Scientist: The target is a Paenibacillus protein containing an endospore appendage core domain, and the binder is a nanobody.

The target sequence is: MSGCSCNKGSKDDCCFTCCKEEHMVQDKICSSFVIATGTAARTIFTSVGVDARNFFASGTITYGDGTGTISVQFLLGTTLSGPAILVDPGSTLSFTKTNFNSIQITAASATAETPAQGELCLTPRYRV

The starting nanobody is: EVQLVESGGGLVQAGGSLRLSCVASGIDVRLYFMAWYRQPPGNERDWVATIYGSRIEYADSVKGRFTVSRDNAKNTLYLQMNSLEPEDTATYYCWDGLYQIWGQGTLVTVSS

Computed backbone of the complex, before any changes:
């Protein structure tokens, strides 16, 4: 049943005025990462000033060059939001996630000689 | 609170074997990315091996000599070190890659 009805002496133009503005969609954000030290997690994304409970993002993490598996961790504060995800060299992780405010990558086998390199791209969404 | 406690280090002759243990509390060793590192005297920590699920990766310098295993019932990660060489002398650390927690380390000394 349509919830759109108009009593202004018109027939069906009510649906035109019932359309609401869509959620704001930010432009695609891409950044590269280089991890040369396996003992430190690298934060590759941090959201700024938004309530993580209303935050969505879709994106990709492309693991380009490296010799070992990387671990991708979505965090809400200091707490892991869902399980960590392993990505092999040459592979891409595609994701759609909510309830996080940062992304960290750990590449345990990385060294300055054989760094783990790749790219994060995401499209964040916020409520306004 | 997450804690990692290593044990099993000691003095061993070259060619010998030693098994290190890392007892975890506050995390489930089955679900987390964990690793062994070592720090030779006067040097930086070097990566030794990583385990996640059934996947295990080793540094080239220890491949074939060291073996990582897990006892899920005891929530414990092991490092079996065989054919030890004086170059393996180091403090060995267990590390949790999700929360970046280190143990206190256990010293392994390999004499020639």
């Amino acid at each position: 049943m349509s919830g759109c009805s108009c009593n202004k002496g018109s027939k069906d133009d009510c649906c035109f005025t019932c359309c609401k503005e869509e959620h704001m969609v930010q432009d695609k954000i891409c950044s590269s990462f280089v991890i040369a030290t396996g003992t430190a997690a690298r934060t590759i994304f941090t959201s700024v000033g938004v309530d993580a409970r209303n935050f969505f993002a879709s994106g990709t993490i492309t693991y380009g060059d490296g010799t070992g598996t990387i671990s991708v961790q979505f965090l809400l504060g200091t707490t892991l939001s869902g399980p960590a995800i392993l990505v092999d060299p040459g592979s891409t992780l595609s994701f759609t996630k909510t309830n996080f405010n940062s992304i960290q990558i750990t590449a345990a086998s990385a060294t300055a000689e054989t760094p783990a390199q790749g790219e994060l791209c995401l499209t964040p969404r916020y409520r306004v | 609170e997450v804690q990692l406690v290593e044990s099993g280090g000691g003095l061993v002759q070259a060619g010998g074997s030693l098994r290190l243990s890392c007892v975890a509390s506050g995390i489930d060793v089955r679900l987390y990315f964990m690793a062994w590192y070592r720090q030779p005297p006067g040097n930086e920590r070097d990566w030794v091996a990583t385990i996640y699920g059934s996947r295990i990766e080793y540094a080239d310098s220890v491949k074939g000599r060291f073996t990582v295993s897990r006892d899920n019932a005891k929530n414990t990660l092991y490092l079996q070190m065989n054919s030890l060489e004086p170059e393996d002398t180091a403090t060995y650390y267990c590390w949790d890659g999700l929360y970046q927690i280190w143990g206190q380390g256990t010293l392994v000394t390999v004499s020639s």

What is the site like?

Colleague: It is a patch of strands and loops, rich in small and polar side chains, with a few leucines and an aspartate. All structures and outcomes here are computed predictions, untested by experiment. Numbering runs sequentially along each chain, with no antibody scheme.

Initially, the binder's Phe33 rests on target Ser71, Thr106 and Ala108. CDR2 meets target Thr69, Ala84, Leu86 and Asp88, while CDR3 covers Thr39, Ala41, Gln73, Leu80 and Thr106. The binder's framework contributes Tyr37, Trp47 and Trp102.

Scientist: With that as the baseline, is the Tyr52Leu and Gln100Asp variant a stronger or weaker candidate?

Colleague: Weaker, the prediction suggests. In CDR2, Tyr52 hydrogen-bonds to the backbone of target Ala84 and leans on Leu86; in CDR3, Gln100 touches target Ala41. The variant has no reliable placement. Leucine cannot make that side-chain bond and aspartate adds charge, but either could be responsible.

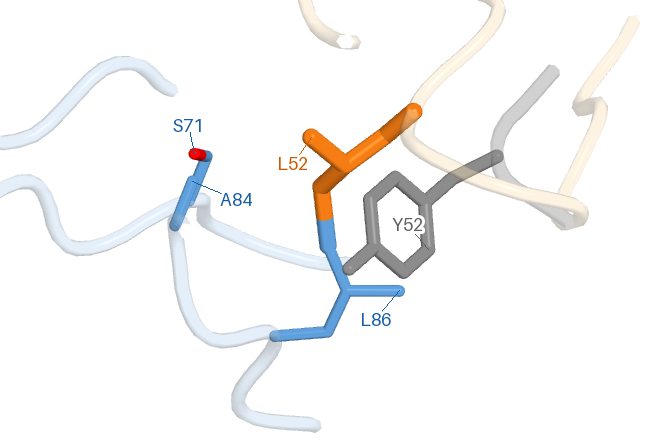
Tyr52Leu near target Ser71, Ala84 and Leu86, with the old side chain gray, the new one orange and target residues blue. Each close-up shows one of several predicted models, with close polar atoms joined by dashes; only those that persist from model to model count as bonds in the text.

Scientist: Is Tyr52Val with Gly97His a gain or a loss for binding?

Colleague: A predicted loss, with no dependable pose. Gly97, in CDR3, hydrogen-bonds through its backbone to target Gln73 and Thr106. Histidine may crowd that close approach, while valine removes Tyr52's ring and hydroxyl.

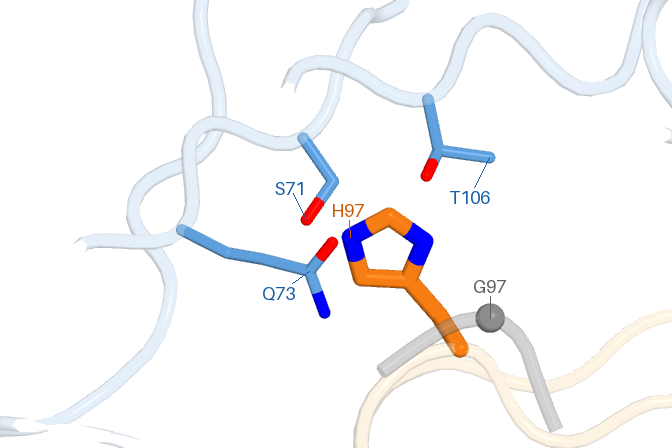
Gly97His laid onto the earlier design's pose, beside target Ser71, Gln73 and Thr106.

Scientist: Does binding get worse or better with Leu98Phe?

Colleague: Better, by prediction, and this becomes the baseline. In CDR3, Leu98 touches target Gln73 and Leu80, whereas phenylalanine lies against Leu75 and Leu80, plausibly a better hydrophobic match. The binder's Phe33, Tyr52 and Gln100 also gain contact with target Leu86, Ala84 and Ala40 respectively, though its Arg55 loses a hydrogen bond to Thr69.

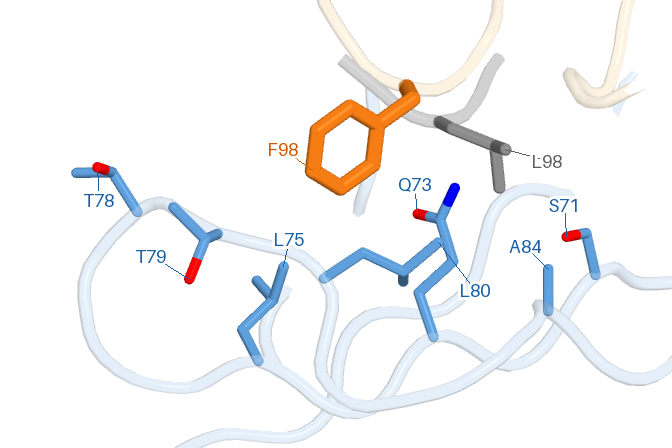
Leu98Phe among target Gln73, Leu75 and Leu80.

Scientist: Would Arg55His with Gly97Ile make a stronger or weaker candidate?

Colleague: Much weaker, as modelled, and the pose becomes uncertain. Arg55, in CDR2, lies along target Leu86 and forms a salt bridge with Asp88. Histidine is shorter and mostly neutral, so probably cannot do the same. Isoleucine also adds branched bulk where Gly97 grazes target Gln73 and Thr106.

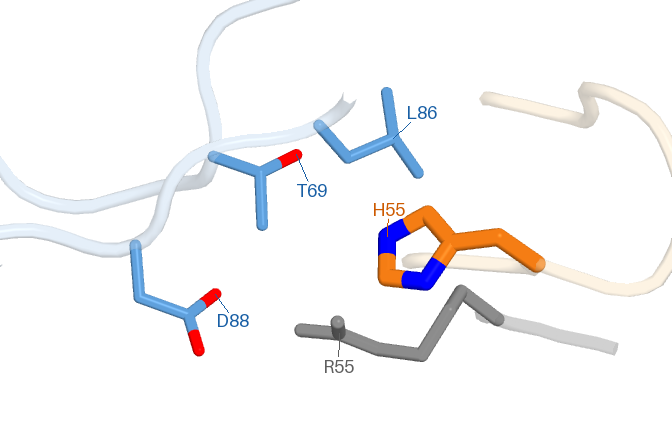
Arg55His near target Thr69, Leu86 and Asp88.

Scientist: Is Phe33Leu with Phe98Tyr a gain or a loss?

Colleague: A large predicted loss. Phe33, in CDR1, spans target Ser71, Leu86, Thr106 and Ala108, a surface leucine may cover poorly. Tyrosine brings a hydroxyl toward target Leu75 and Leu80. Without a trustworthy pose, I cannot separate the effects.

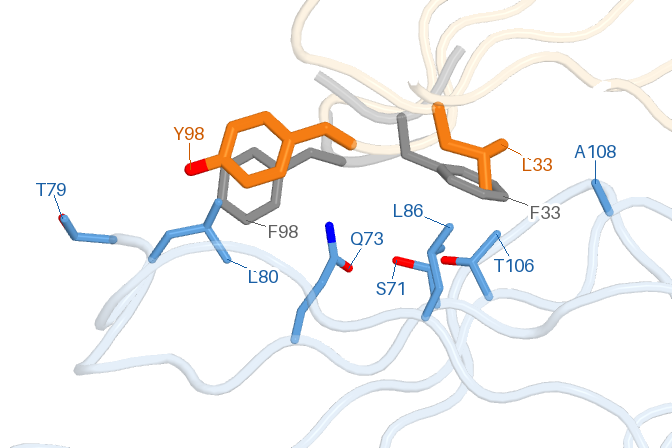
Phe98Tyr and Phe33Leu, with target Ser71, Leu80, Leu86, Thr106 and Ala108.

Scientist: Is binding worse or better with Tyr52Gln alone?

Colleague: Worse, the prediction says, with no settled placement. Glutamine can donate a hydrogen bond, but lacks the ring that rests on target Ala84 and Leu86. I infer that polarity alone cannot replace tyrosine's reach and flat surface.

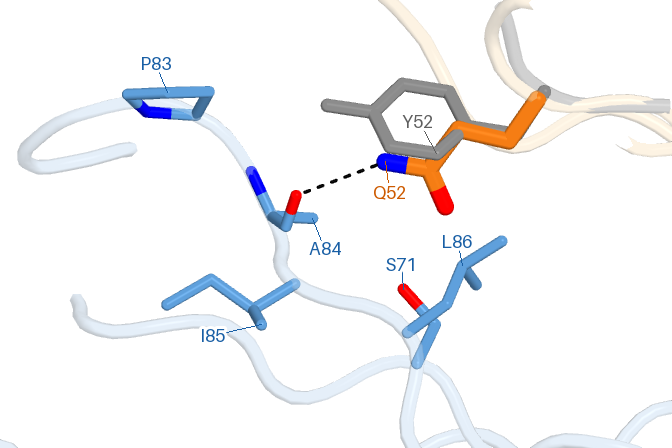
Tyr52Gln beside target Pro83, Ala84 and Leu86.

Scientist: Is Arg55Lys with Phe98Tyr stronger or weaker?

Colleague: Neither; it is predicted to be about equivalent, so the baseline stays. Lysine keeps the salt bridge to target Asp88 but leaves Leu86. Tyr98 trades target Leu75 for Ala84, keeps Leu80 and adds a backbone hydrogen bond to Gln73. Elsewhere the binder's Gly97 bonds to Gln73 too, but its Glu57 nears the like-charged Asp88 and some packing disappears, so the changes may cancel. That Tyr98 is tolerated here casts suspicion on Phe33Leu in the earlier pair.

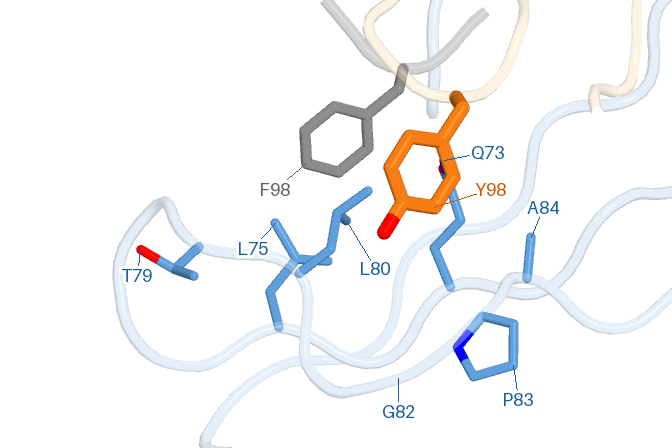
Phe98Tyr with target Gln73, Leu75, Leu80 and Ala84.

Scientist: Is Gly97Tyr a gain or a loss?

Colleague: A heavy loss, as computed, and no convincing pose emerges. Glycine only brushes target Gln73 and Thr106, but light contact need not mean spare room. The loop probably passes too near the target's strands to fit a ring.

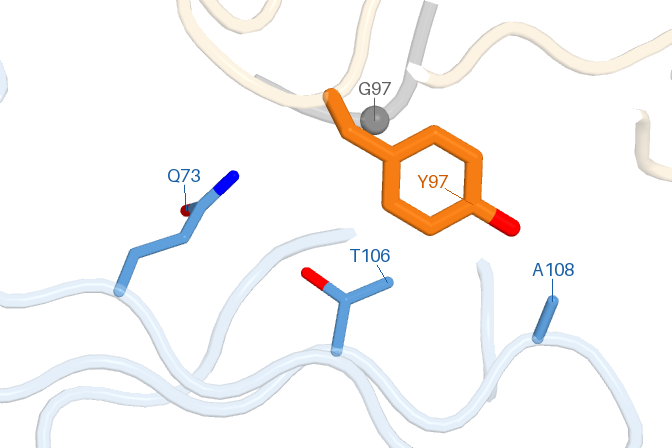
Gly97Tyr near target Gln73, Thr106 and Ala108.

Scientist: Does Tyr52Trp with Gly97Tyr make binding worse or better?

Colleague: Far worse, by prediction, again without a reliable pose. Tryptophan replaces the hydroxyl and ring facing target Ala84 and Leu86 with a larger ring system. But Gly97Tyr does comparable damage alone, so this says little about Trp52.

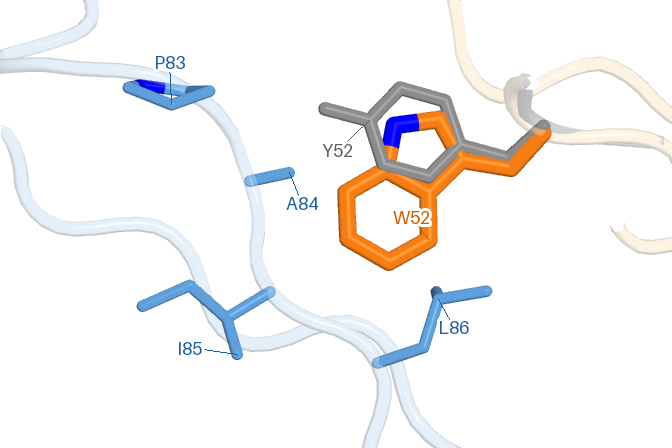
Tyr52Trp laid onto the earlier design's pose, near target Pro83, Ala84 and Leu86.

Scientist: Would Phe33Tyr with Gly97Ala be stronger or weaker?

Colleague: Much stronger, the prediction suggests, and both enter the baseline. Tyr33 keeps the ring's contacts with target Ser71, Leu86, Thr106 and Ala108, and adds a hydrogen bond to Ala108's backbone. Ala97 sits against target Thr106, which glycine only skims. The binder's Tyr32 also reaches target Leu80, though its Tyr37 and Gln100 lose hydrogen bonds to the backbone of Gly38 and Ala41. A hydroxyl and a methyl may each fill a small gap, but neither is tested alone.

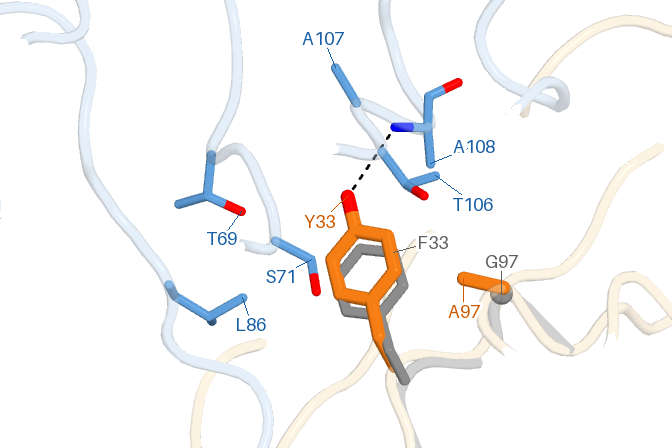
Phe33Tyr and Gly97Ala against target Ser71, Leu86, Thr106 and Ala108.

Scientist: Is Tyr33Trp with Gln100Tyr a gain or a loss?

Colleague: A large modelled loss, leaving the placement unresolved. Tryptophan may be too broad for Tyr33's seat around target Ser71 and Thr106. Gln100 only grazes target Thr39, Ala40 and Ala41, but a ring there could also interfere.

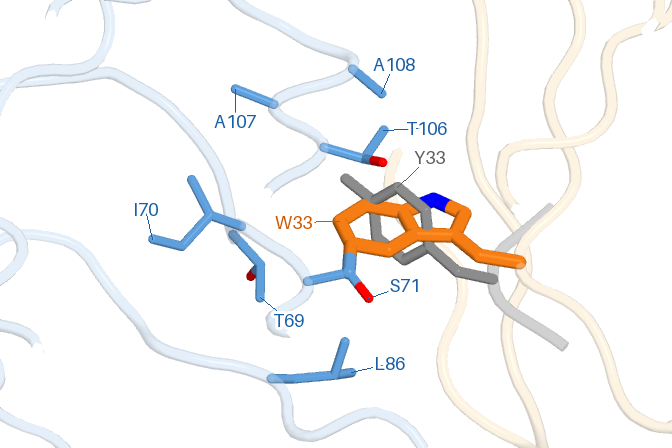
Tyr33Trp with target Ser71, Leu86, Thr106 and Ala108.

Scientist: Is binding worse or better with Tyr33Arg and Thr50Arg?

Colleague: Predicted to be far worse, with no credible pose. Tyr33's ring is gone, and Thr50, which skims target Ala108 from CDR2, becomes much longer. Two positive charges would face an uncharged patch, probably paying to shed water without a partner to compensate.

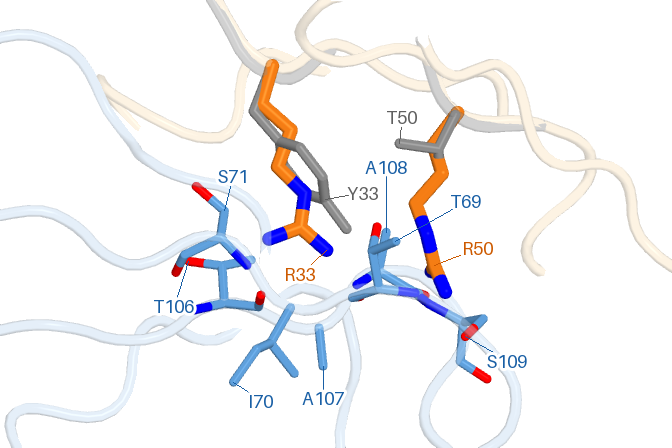
Tyr33Arg and Thr50Arg laid onto the earlier design's pose, near target Ser71, Thr106, Ala108 and Ser109.

Scientist: Is Arg55Lys with Glu57Asp a stronger or weaker candidate?

Colleague: Weaker, as computed. Lys55 retains target Asp88 and Leu86 and also touches Thr69. In CDR2, Asp57 keeps glutamate's hydrogen bonds to target Thr69, but no longer rests on Gly68 and Thr69. The binder's Tyr33 gains a bond to Thr69's backbone. The shorter acid may fit less closely, though lysine could equally be the cause.

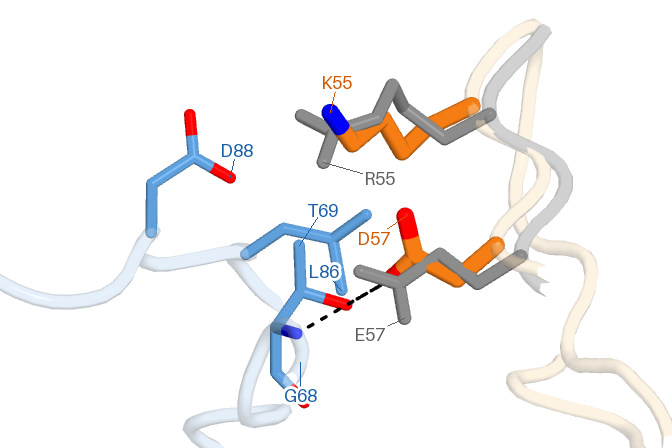
Arg55Lys and Glu57Asp near target Gly68, Thr69, Leu86 and Asp88.

Scientist: Is Glu57His with Phe98Trp a gain or a loss?

Colleague: A severe predicted loss, and the pose is undetermined. Histidine removes the carboxylate that bonds to target Thr69's side chain and backbone. Tryptophan enlarges a ring already nestled among target Gln73, Leu75, Thr79 and Leu80. Either might unseat the binder.

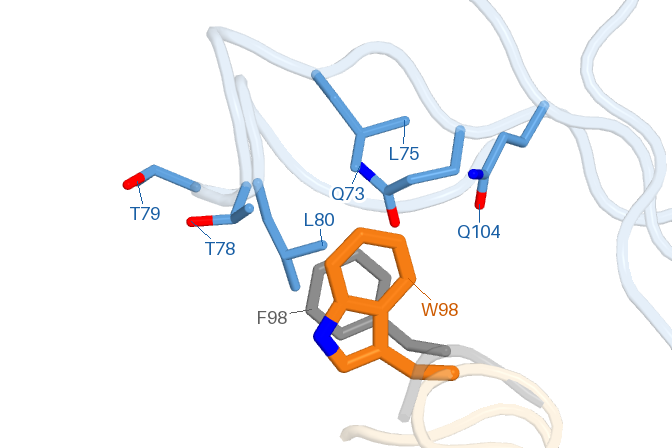
Phe98Trp among target Gln73, Leu75, Thr79 and Leu80.

Scientist: Does Arg55Lys by itself make binding worse or better?

Colleague: Worse, according to the prediction. Lysine preserves both the Asp88 salt bridge and the Leu86 contact on the target. The binder's Tyr33 gains a bond to target Thr69's backbone, while its Tyr32 leaves Leu80. These contacts don't clearly explain the drop. Arginine's broad, flat head may suit this baseline better, although lysine with Tyr98 is neutral on the earlier one. It also means Glu57Asp need not explain the loss in that other pairing.

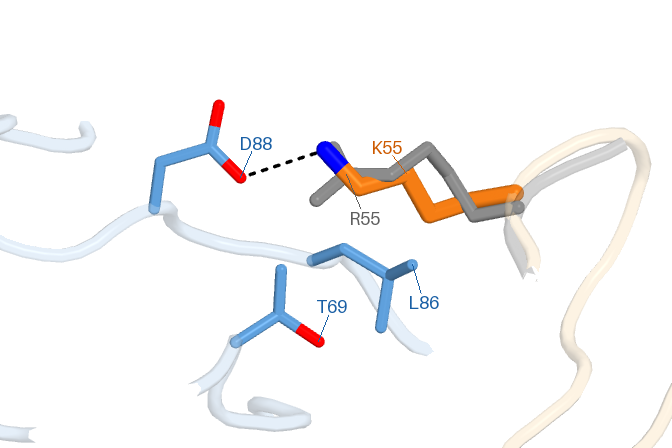
Arg55Lys beside target Thr69, Leu86 and Asp88.

Scientist: Would Tyr33Asn with Tyr52Arg be stronger or weaker?

Colleague: Much weaker, as modelled, with no dependable placement. Both binder tyrosines lean on target Leu86 and bond to the target's backbone, at Ala108 and Ala84 respectively. Asparagine and arginine can form hydrogen bonds, but probably cannot reproduce that aromatic cover.

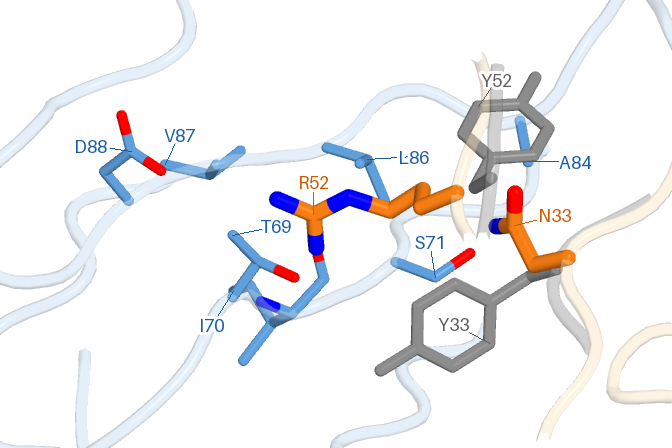
Tyr33Asn and Tyr52Arg laid onto the earlier design's pose, near target Ser71, Ala84, Leu86 and Asp88.

Scientist: Is Gly53Arg with Phe98Val a gain or a loss?

Colleague: A predicted gain, and both join the baseline. In CDR2, Gly53 has no consistent contact, and arginine only brushes target Pro83. Valine keeps target Leu80 but gives up Gln73, Leu75 and Thr79. The binder's Ala97 gains a backbone hydrogen bond to target Gln104 and its Gln100 settles on Ala41, while Tyr33 loses its bond to target Ala108 and Glu57 leaves Gly68. Perhaps CDR3 reseats favorably, but neither substitution can be credited separately.

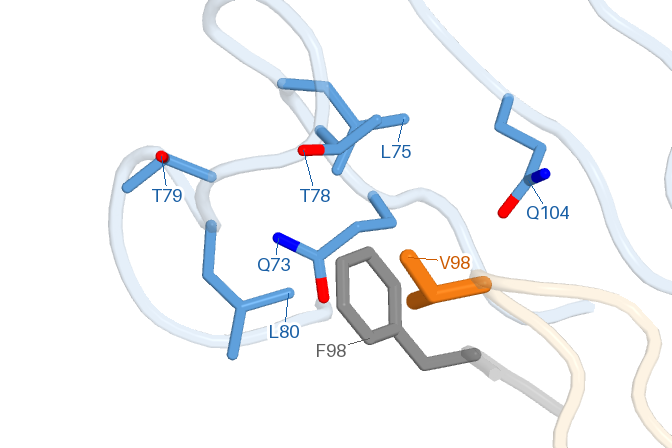
Phe98Val with target Gln73, Leu75, Leu80 and Gln104.

Scientist: Is binding worse or better with Arg30Glu and Val98Leu?

Colleague: Worse, by prediction, so the baseline stands. Position 30, in CDR1, makes no lasting target contact with either residue, and leucine touches target Leu80 just as valine does. The contacts leave this unexplained; the charge reversal or a shift in loop shape might matter.

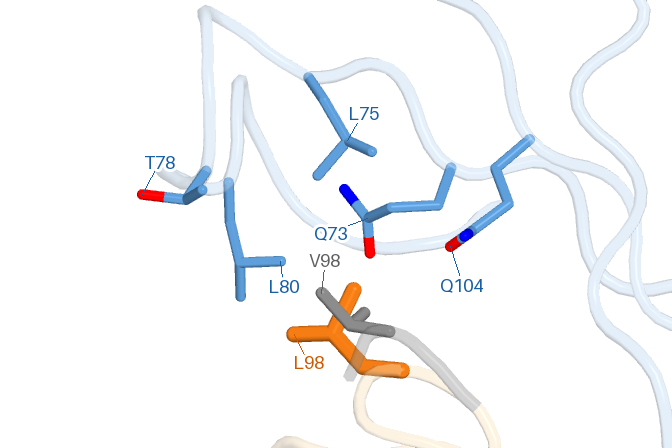
Val98Leu near target Gln73, Leu75, Leu80 and Gln104.

Scientist: Which design comes out best overall?

Colleague: The one carrying Phe33Tyr, Gly53Arg, Gly97Ala and Leu98Val, the last reached by way of phenylalanine. It is predicted to be far better than the start, with moderate confidence in its interface.

Its sequence is: EVQLVESGGGLVQAGGSLRLSCVASGIDVRLYYMAWYRQPPGNERDWVATIYRSRIEYADSVKGRFTVSRDNAKNTLYLQMNSLEPEDTATYYCWDAVYQIWGQGTLVTVSS

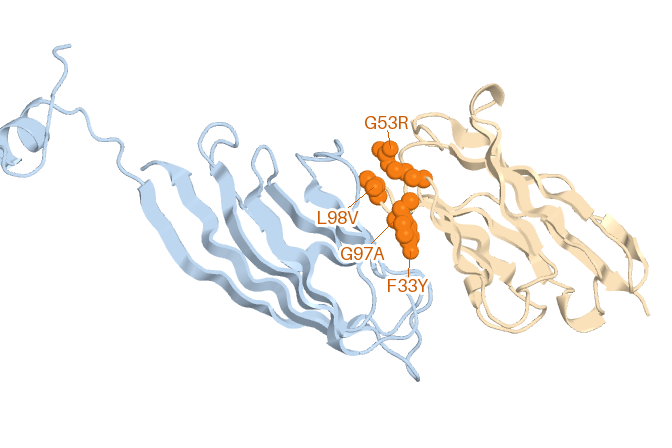
The final complex, with the target pale blue, the binder pale orange and side chains that differ from the start as orange spheres.

Scientist: What does this target want from a binder?

Colleague: The predictions favor tyrosines at binder positions 33 and 52, flanking target Leu86, with Tyr33 covering Ser71 and Thr106 and Tyr52 bonding to Ala84's backbone. They favor Arg55 opposite target Asp88, and keeping Glu57 against Thr69. Position 97 seems to need a very small residue, with alanine against target Thr106. Position 98 needs hydrophobic contact with target Leu80, but size is no simple guide: phenylalanine improves on leucine, yet valine appears in the best design.

The binder's unchanged Tyr37, Trp47, Trp95 and Trp102 hold the surface around target Thr39, Thr106 and Ala108, though no variant tests them. The predictions argue against bulk at 97, replacing the six-membered rings at 33 and 52, and adding charge over the uncharged patch. Much of that evidence comes from paired substitutions; the clearest single warnings are Gly97Tyr, Tyr52Gln and Arg55Lys.